Redesigning a minibinder against an Erysipelothrix acyl carrier protein

The target, an acyl carrier protein from Erysipelothrix: MKAKVKQIVSEILDVTVDEIKDDVSILDDLGADSIAVMEIVMELEGEYGVDVPTEDVVNLKTVNDIVAYIESKV

The starting design, an 88-residue minibinder: SPPSAEERLARVARYLQARADRPDALSPEVIADIRAILGDDFEVVRAARTKRGNVIAEVFRPGEGTYFINAGKGRPPKIKQADADFLQ

Predicted starting complex, target first:
């Protein structure tokens, strides 16, 4: 799961997987804007068959946050 | 009756999905078509082609907030609504 999440983030933000540490903030450290965050969320929803309400998106700052959230839903 | 905002957003999503594999998917003509479908109560904030080959549009409606429309070949389009202050 973590490797796939990093792959999706890497592709949308145009950064290398090595730049994506588990606790690096997608917004603050990797420079995502709101459209990029929504792209990442929507790809993850399709990949794992989950729905992520926008109110939950604001709490998904790092890869660890995302993985924990998706694992709680599957 | 005139189409609801929800119906107009769905029309944009289908329109973009139909064009998502085209090199002109976000031409000025396409942007004008999006505006025409949505009407004057929406503002097209921006649209972009993603590196995964999807098209995503960000549109704003005063009093309701922002909508993100993600459309691409091989998957159903998705629409998410966010508050106006989403991610500030």
């Amino acid at each position: 799961m973590k490797a796939k999440v990093k792959q999706i983030v890497s592709e949308i933000l145009d950064v290398t997987v090595d730049e994506i540490k588990d606790d690096v903030s997608i917004l603050d450290d990797l420079g995502a804007d709101s459209i990029a965050v929504m792209e990442i969320v929507m790809e993850l929803e399709g990949e794992y068959g989950v729905d992520v309400p926008t109110e939950d998106v604001v709490n998904l700052k790092t890869v660890n946050d995302i993985v924990a959230y998706i694992e709680s839903k599957v | 009756s005139p189409p609801s905002a929800e119906e107009r957003l769905a029309r944009v999503a289908r329109y973009l999905q139909a064009r998502a594999d085209r090199p002109d998917a976000l031409s000025p003509e396409v942007i004008a078509d999006i505006r025409a479908i949505l009407g004057d109560d929406f503002e097209v904030v921006r649209a972009a082609r993603t590196k995964r080959g999807n098209v995503i549009a960000e549109v704003f409606r005063p009093g309701e907030g922002t909508y993100f429309i993600n459309a691409g070949k091989g998957r159903p389009p998705k629409i998410k609504q966010a508050d106006a202050d989403f991610l500030q």

The site was a mostly helical face of the target, with a hydrophobic stretch (Leu27, Ile35, Val37, Met38, Met42, Val57 and Val58) bordered by acidic residues (Glu11, Glu39, Glu43, Glu45 and Asp51). The binder met it with four strands and their adjoining loops. All structures and binding changes here were computed, not measured in the lab. Each variant was built from, and compared with, the best design so far, called the working design.

The first replacement was glutamine 88 to methionine, and the predicted binding verdict was neutral. Neither side chain, at the tip of the binder's final loop, kept a lasting contact with the target. The starting design stayed in place.

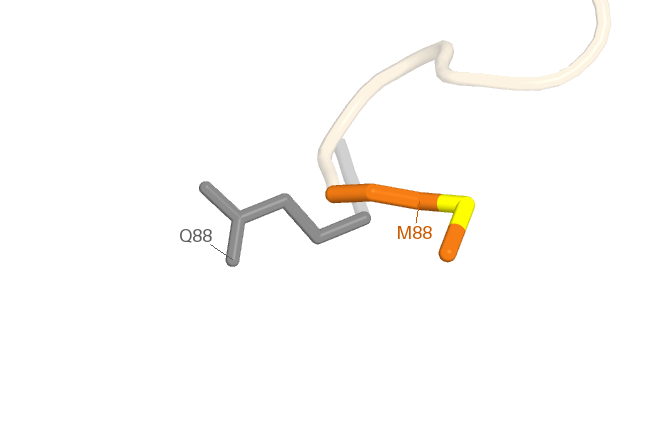
Glutamine 88 to methionine, with no target residue near enough to draw; close-ups show old side chains in gray, new ones in orange and target residues in blue. These views use one predicted model apiece and draw its polar contacts as dashes; a bond that most other predictions lack is treated as absent in the text.

Phenylalanine 68 to histidine, lysine 78 to asparagine and lysine 80 to threonine together appeared to compromise predicted binding, and were dropped. Phe68, on the third strand, had rested against the target's Ser34, Ile35 and Met38, while both fourth-strand lysines formed salt bridges with its Glu45. The variant could not be placed reliably, so hydrophobic and charged contacts may both have suffered.

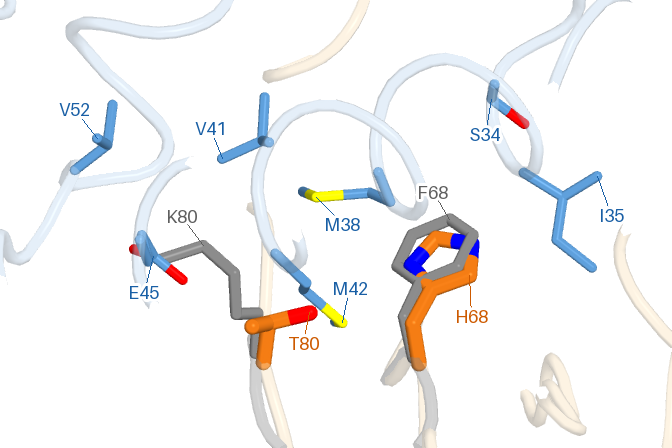
Lysine 80 to threonine and phenylalanine 68 to histidine, overlaid on the earlier pose near the target's Ile35, Met38 and Glu45.

For arginine 46 to phenylalanine, lysine 51 to arginine and phenylalanine 86 to tyrosine, the computed effect was unfavorable. First-strand Arg46 had paired with the target's Asp33, loop residue Lys51 with its Asp14, and Phe86 in the final loop had covered its Met38, Val57 and Val58. No dependable pose emerged to show which change mattered, and none was kept.

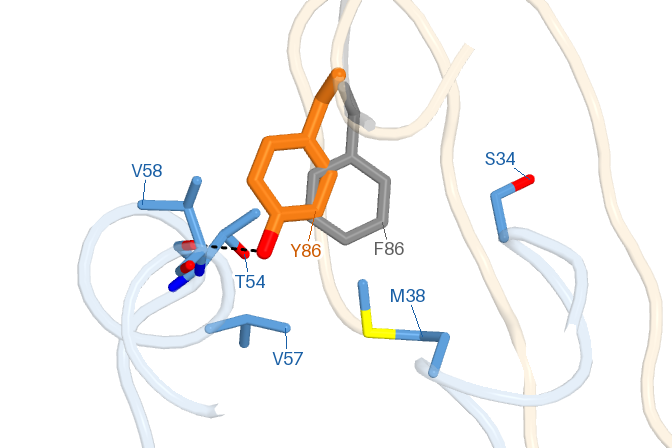
Phenylalanine 86 to tyrosine, beside the target's Met38, Val57 and Val58.

Looking at arginine 14 to alanine with lysine 80 to arginine, the predicted verdict was neutral, so neither was kept. Position 14, in the first helix, lay away from the interface. Arg80 preserved the lysine's bonds to the target's Glu45 and Val52 backbone. It lost the salt bridge to the target's Asp51, but the binder's Lys78 picked that up, perhaps compensating.

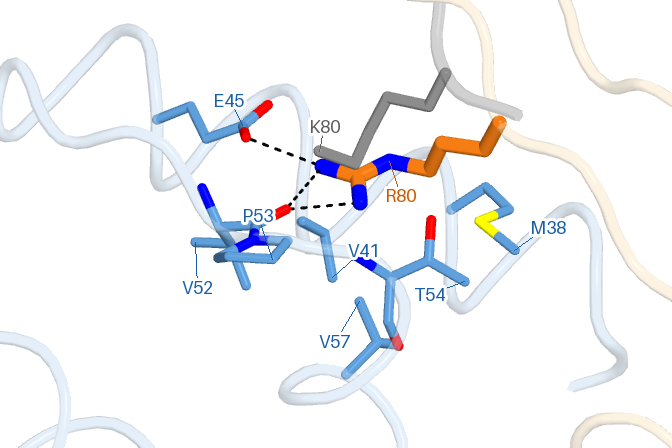
Lysine 80 to arginine, with the target's Met38, Glu45 and Val52.

Lysine 80 to valine appeared neutral in the prediction and was set aside. The lysine's salt bridges and hydrogen bond vanished, the pose shifted, and valine settled against the target's Met38, Thr54 and Val57. Hydrophobic contact could apparently stand in for charge here.

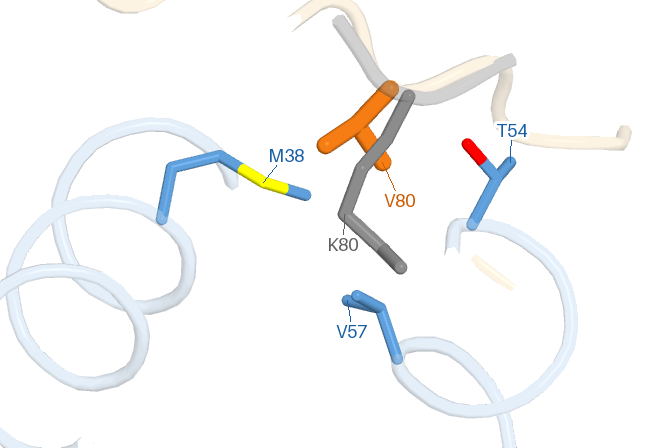
Lysine 80 to valine near the target's Met38, Thr54 and Val57, with the old binder overlaid on the new pose.

Asparagine 70 to alanine with leucine 87 to tyrosine had essentially no computed effect, and the working design was unchanged. On the third strand, alanine still touched the target's Met42, as asparagine had. In the final loop, tyrosine gave up the leucine's contacts with the target's Leu27, Ser34, Val37 and Val58. The contacts do not explain why that cost so little.

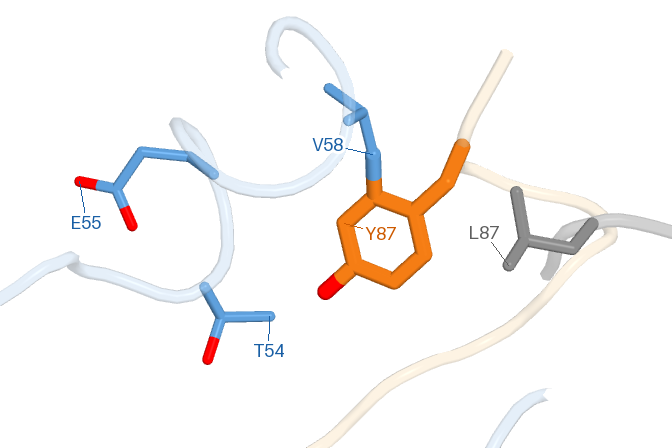
Leucine 87 to tyrosine near the target's Thr54, Glu55 and Val58, with the old binder overlaid on the new pose.

For lysine 80 to alanine with leucine 87 to phenylalanine, the predicted verdict was unfavorable, and the pair was discarded. The pose was too uncertain to read. Alanine offers neither lysine's charge nor valine's bulk, a plausible weakness, though it was not tested alone.

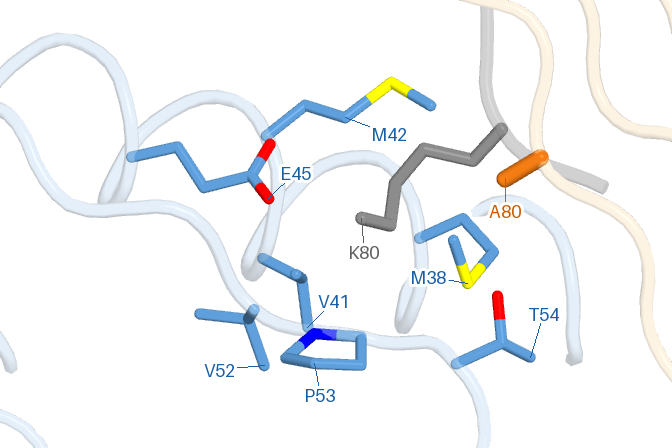
Lysine 80 to alanine, beside the target's Met38, Met42 and Glu45.

Glutamate 58 to aspartate, leucine 87 to phenylalanine and glutamine 88 to methionine appeared to boost predicted binding, and became the working design. The gains lay elsewhere: the binder's Arg46 switched from the target's Asp33 to Glu39, and the binder's Thr50 formed a hydrogen bond with the target's Glu43. Second-strand Glu58 had only grazed the target, and Asp58 sat near the like-charged Glu39. Phe87 retained the target's Ser34 and Val37, while Met88 remained free. No single replacement could be credited.

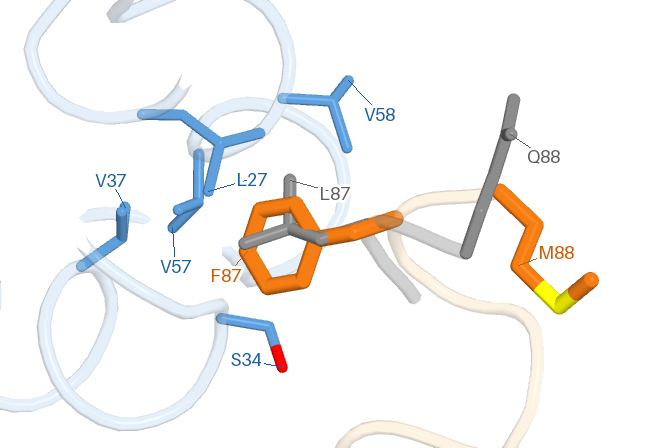
Leucine 87 to phenylalanine and glutamine 88 to methionine, near the target's Leu27, Ser34 and Val37.

The computed effect of lysine 78 to glutamate was unfavorable, so lysine stayed. It had formed salt bridges with the target's Glu45 and Asp51 and a hydrogen bond to its Val50 backbone. Glutamate touched the target's Met42 but put a negative charge beside those same acids, probably turning attraction into repulsion.

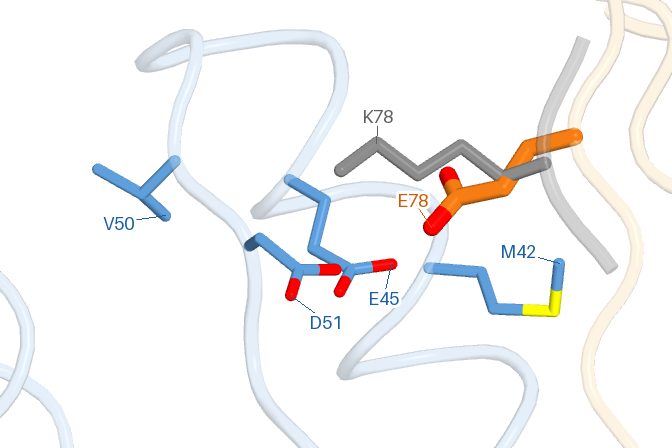
Lysine 78 to glutamate, with the target's Met42, Glu45, Val50 and Asp51.

Looking at phenylalanine 68 to valine, the predicted verdict was favorable, and valine was carried forward. It kept the ring's contacts with the target's Met38 and Met42, while the binder's Asp58 and Thr66 took over against the target's Ile35. A smaller side chain well suited to a strand may have let its neighbors sit closer.

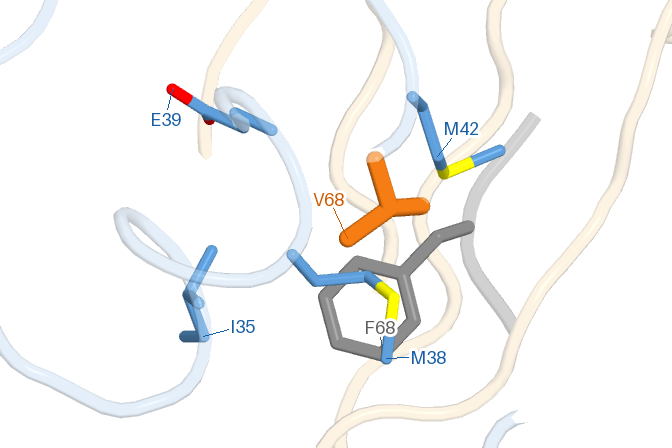
Phenylalanine 68 to valine, facing the target's Ile35, Met38, Glu39 and Met42.

Arginine 52 to alanine, aspartate 58 to glutamate and phenylalanine 86 to leucine appeared to compromise predicted binding severely, and were rejected. Loop residue Arg52 had engaged the target's Ile8 and Glu11, Asp58 its Ile35, and Phe86 the patch around its Met38 and Val58. Without a trustworthy pose, the loss could not be traced.

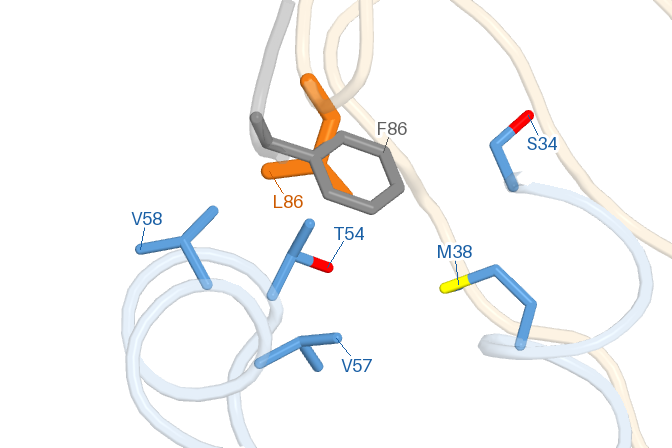
Phenylalanine 86 to leucine, near the target's Ser34, Met38 and Val58.

For arginine 52 to glutamine, the computed effect was favorable, and it joined the working design. Glutamine stayed against the target's Ile8 and traded the salt bridge with Glu11 for a hydrogen bond to Glu43. A neutral polar group may suit a spot where the target's Lys4 lies among the acids.

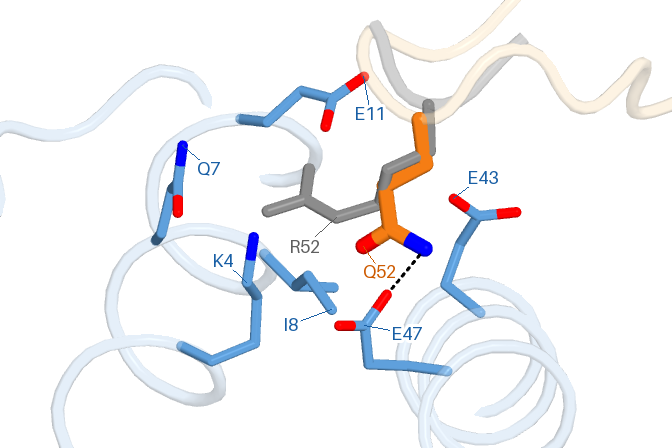
Arginine 52 to glutamine, with the target's Lys4, Ile8, Glu11 and Glu43.

The predicted verdict on asparagine 70 to aspartate was strongly unfavorable, so asparagine stayed. By now it was hydrogen bonding to the target's Glu43, which it had not done when alanine was tolerated. Aspartate kept the contact with the target's Met42 but lost that bond, probably because a carboxylate cannot donate one and repels glutamate.

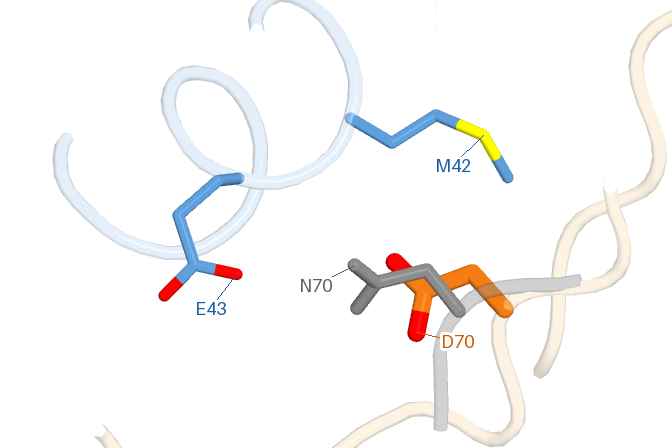
Asparagine 70 to aspartate, beside the target's Met42 and Glu43.

Arginine 75 to leucine with aspartate 85 to alanine, both in loops, appeared to compromise predicted binding, and the pair was left behind. Leucine touched the target's Gly46 as arginine had, and alanine reached its Val57 where aspartate had made no contact. These contacts do not account for the decline.

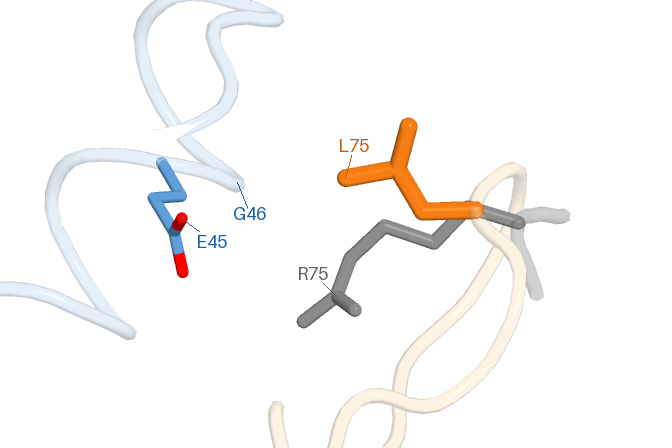
Arginine 75 to leucine, near the target's Glu45 and Gly46.

Asparagine 70 to serine with phenylalanine 87 to tyrosine had a strongly unfavorable computed effect and was dropped. The shorter serine touched the target's Met42 but lost the bond to Glu43. The more polar tyrosine left the target's Leu27, Ser34 and Val37 for Asp33. Either could have mattered, though the lost bond echoed the aspartate variant.

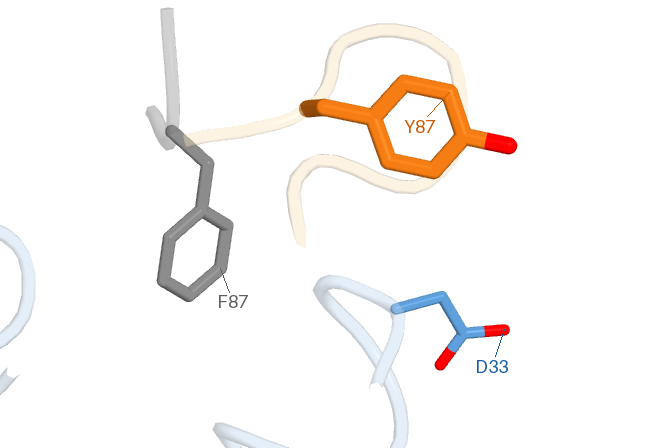
Phenylalanine 87 to tyrosine beside the target's Asp33, with the old binder overlaid on the new pose.

Looking at glutamine 52 to lysine with threonine 66 to serine, the predicted verdict was strongly unfavorable, and neither was kept. Third-strand Ser66 preserved the contact with the target's Ile35. Lysine gave up the target's Ile8 and Glu43 and paired with its Glu47, close to the positive Lys4. The binder's Thr50 also lost its bond to Glu43, so a disrupted polar network is a possible cause.

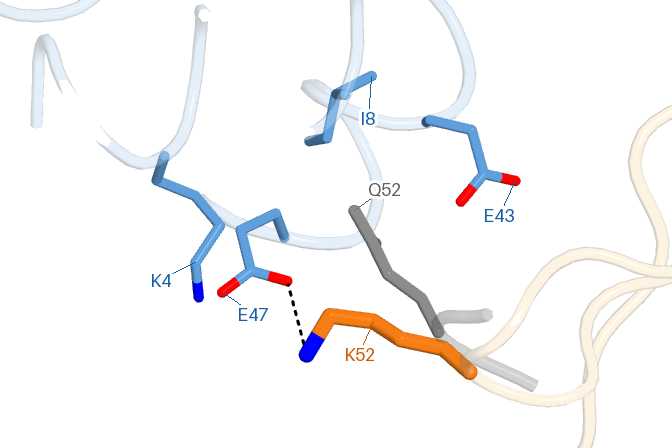
Glutamine 52 to lysine, with the target's Lys4, Ile8, Glu43 and Glu47.

Aspartate 83 to proline appeared neutral in the prediction and was not adopted. In the final loop, aspartate had just brushed the target's Ser34. Proline made a backbone hydrogen bond to that serine and touched the target's Thr54, without a clear benefit.

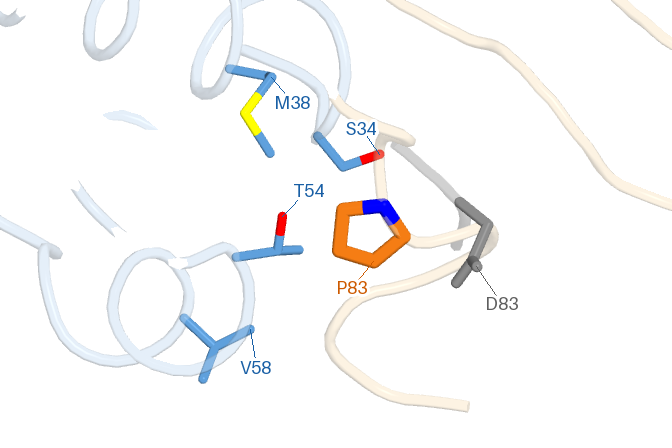
Aspartate 83 to proline, near the target's Ser34, Met38 and Thr54.

For proline 3 to leucine with aspartate 83 to proline, the computed effect was favorable, and both were carried forward. Pro83 again bonded to the target's Ser34 and now lay against Ser34 and Met38 as well as Thr54. What distinguished this variant from the previous one was Leu3, near the binder's N-terminus. Like the proline before it, it had no lasting target contact, so any influence was presumably indirect.

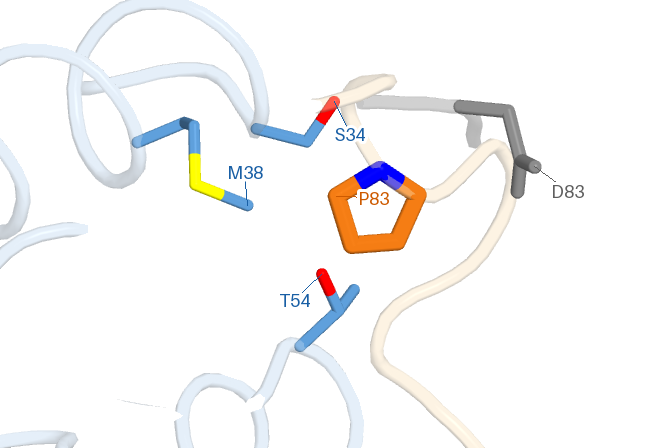
Aspartate 83 to proline, with the target's Ser34, Met38 and Thr54.

The predicted verdict on arginine 75 to leucine, aspartate 85 to alanine and phenylalanine 86 to lysine was favorable, and all were kept. Leu75 stayed by the target's Gly46, while Ala85 and Lys86 made no lasting contact. The binder's Met88 moved onto the target's Leu27, Ser34 and Val37, which Phe86 had covered. Lysine may have prompted that exchange by favoring solvent, but Leu3 and Pro83 had also arrived since the other two replacements were tried, so its role was not isolated.

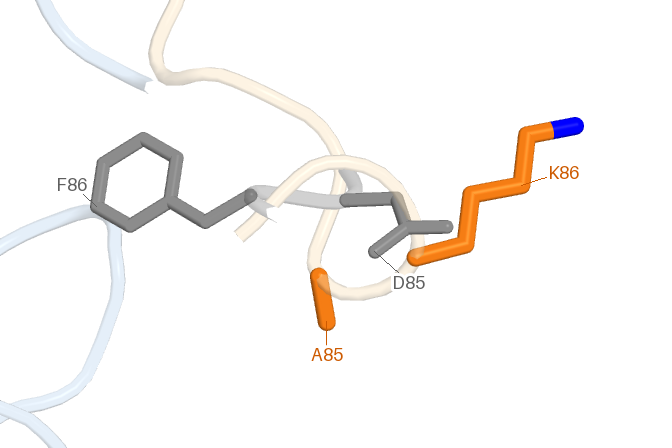
Phenylalanine 86 to lysine and aspartate 85 to alanine, with the old binder overlaid on the new pose and no target residue near enough to draw.

That variant was the best overall, with a confidently modelled interface and far better predicted binding than the start.

Its sequence: SPLSAEERLARVARYLQARADRPDALSPEVIADIRAILGDDFEVVRAARTKQGNVIADVFRPGEGTYVINAGKGLPPKIKQAPAAKFM

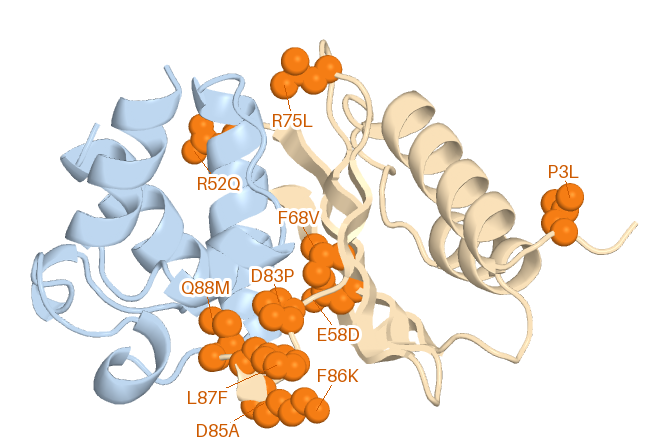
The final complex, with the target in pale blue, the binder in pale orange and side chains changed from the start as orange spheres.

Against this target, the predictions favor hydrophobic cover in the middle and well-matched polar groups around it. A compact valine at binder position 68 suited the target's Met38 and Met42, with Thr66 alongside on Ile35. In the final loop, Pro83 met the target's Ser34 and Thr54, and Met88 covered its Leu27, Val37 and Val58. Different loop residues filled that last role along the way, so covering the patch may matter more than which position does it.

At the acidic border, the predictions favor neutral hydrogen bond donors at binder positions 50, 52, 54 and 70 around the target's Glu43, and positive charge at 46 for Glu39 and at 78 for Glu45 and Asp51. Lys80 served those last two acids as well, although arginine and valine were tolerated. The clearest things to avoid are acids at binder positions 70 and 78 and, less certainly, positive charge at 52.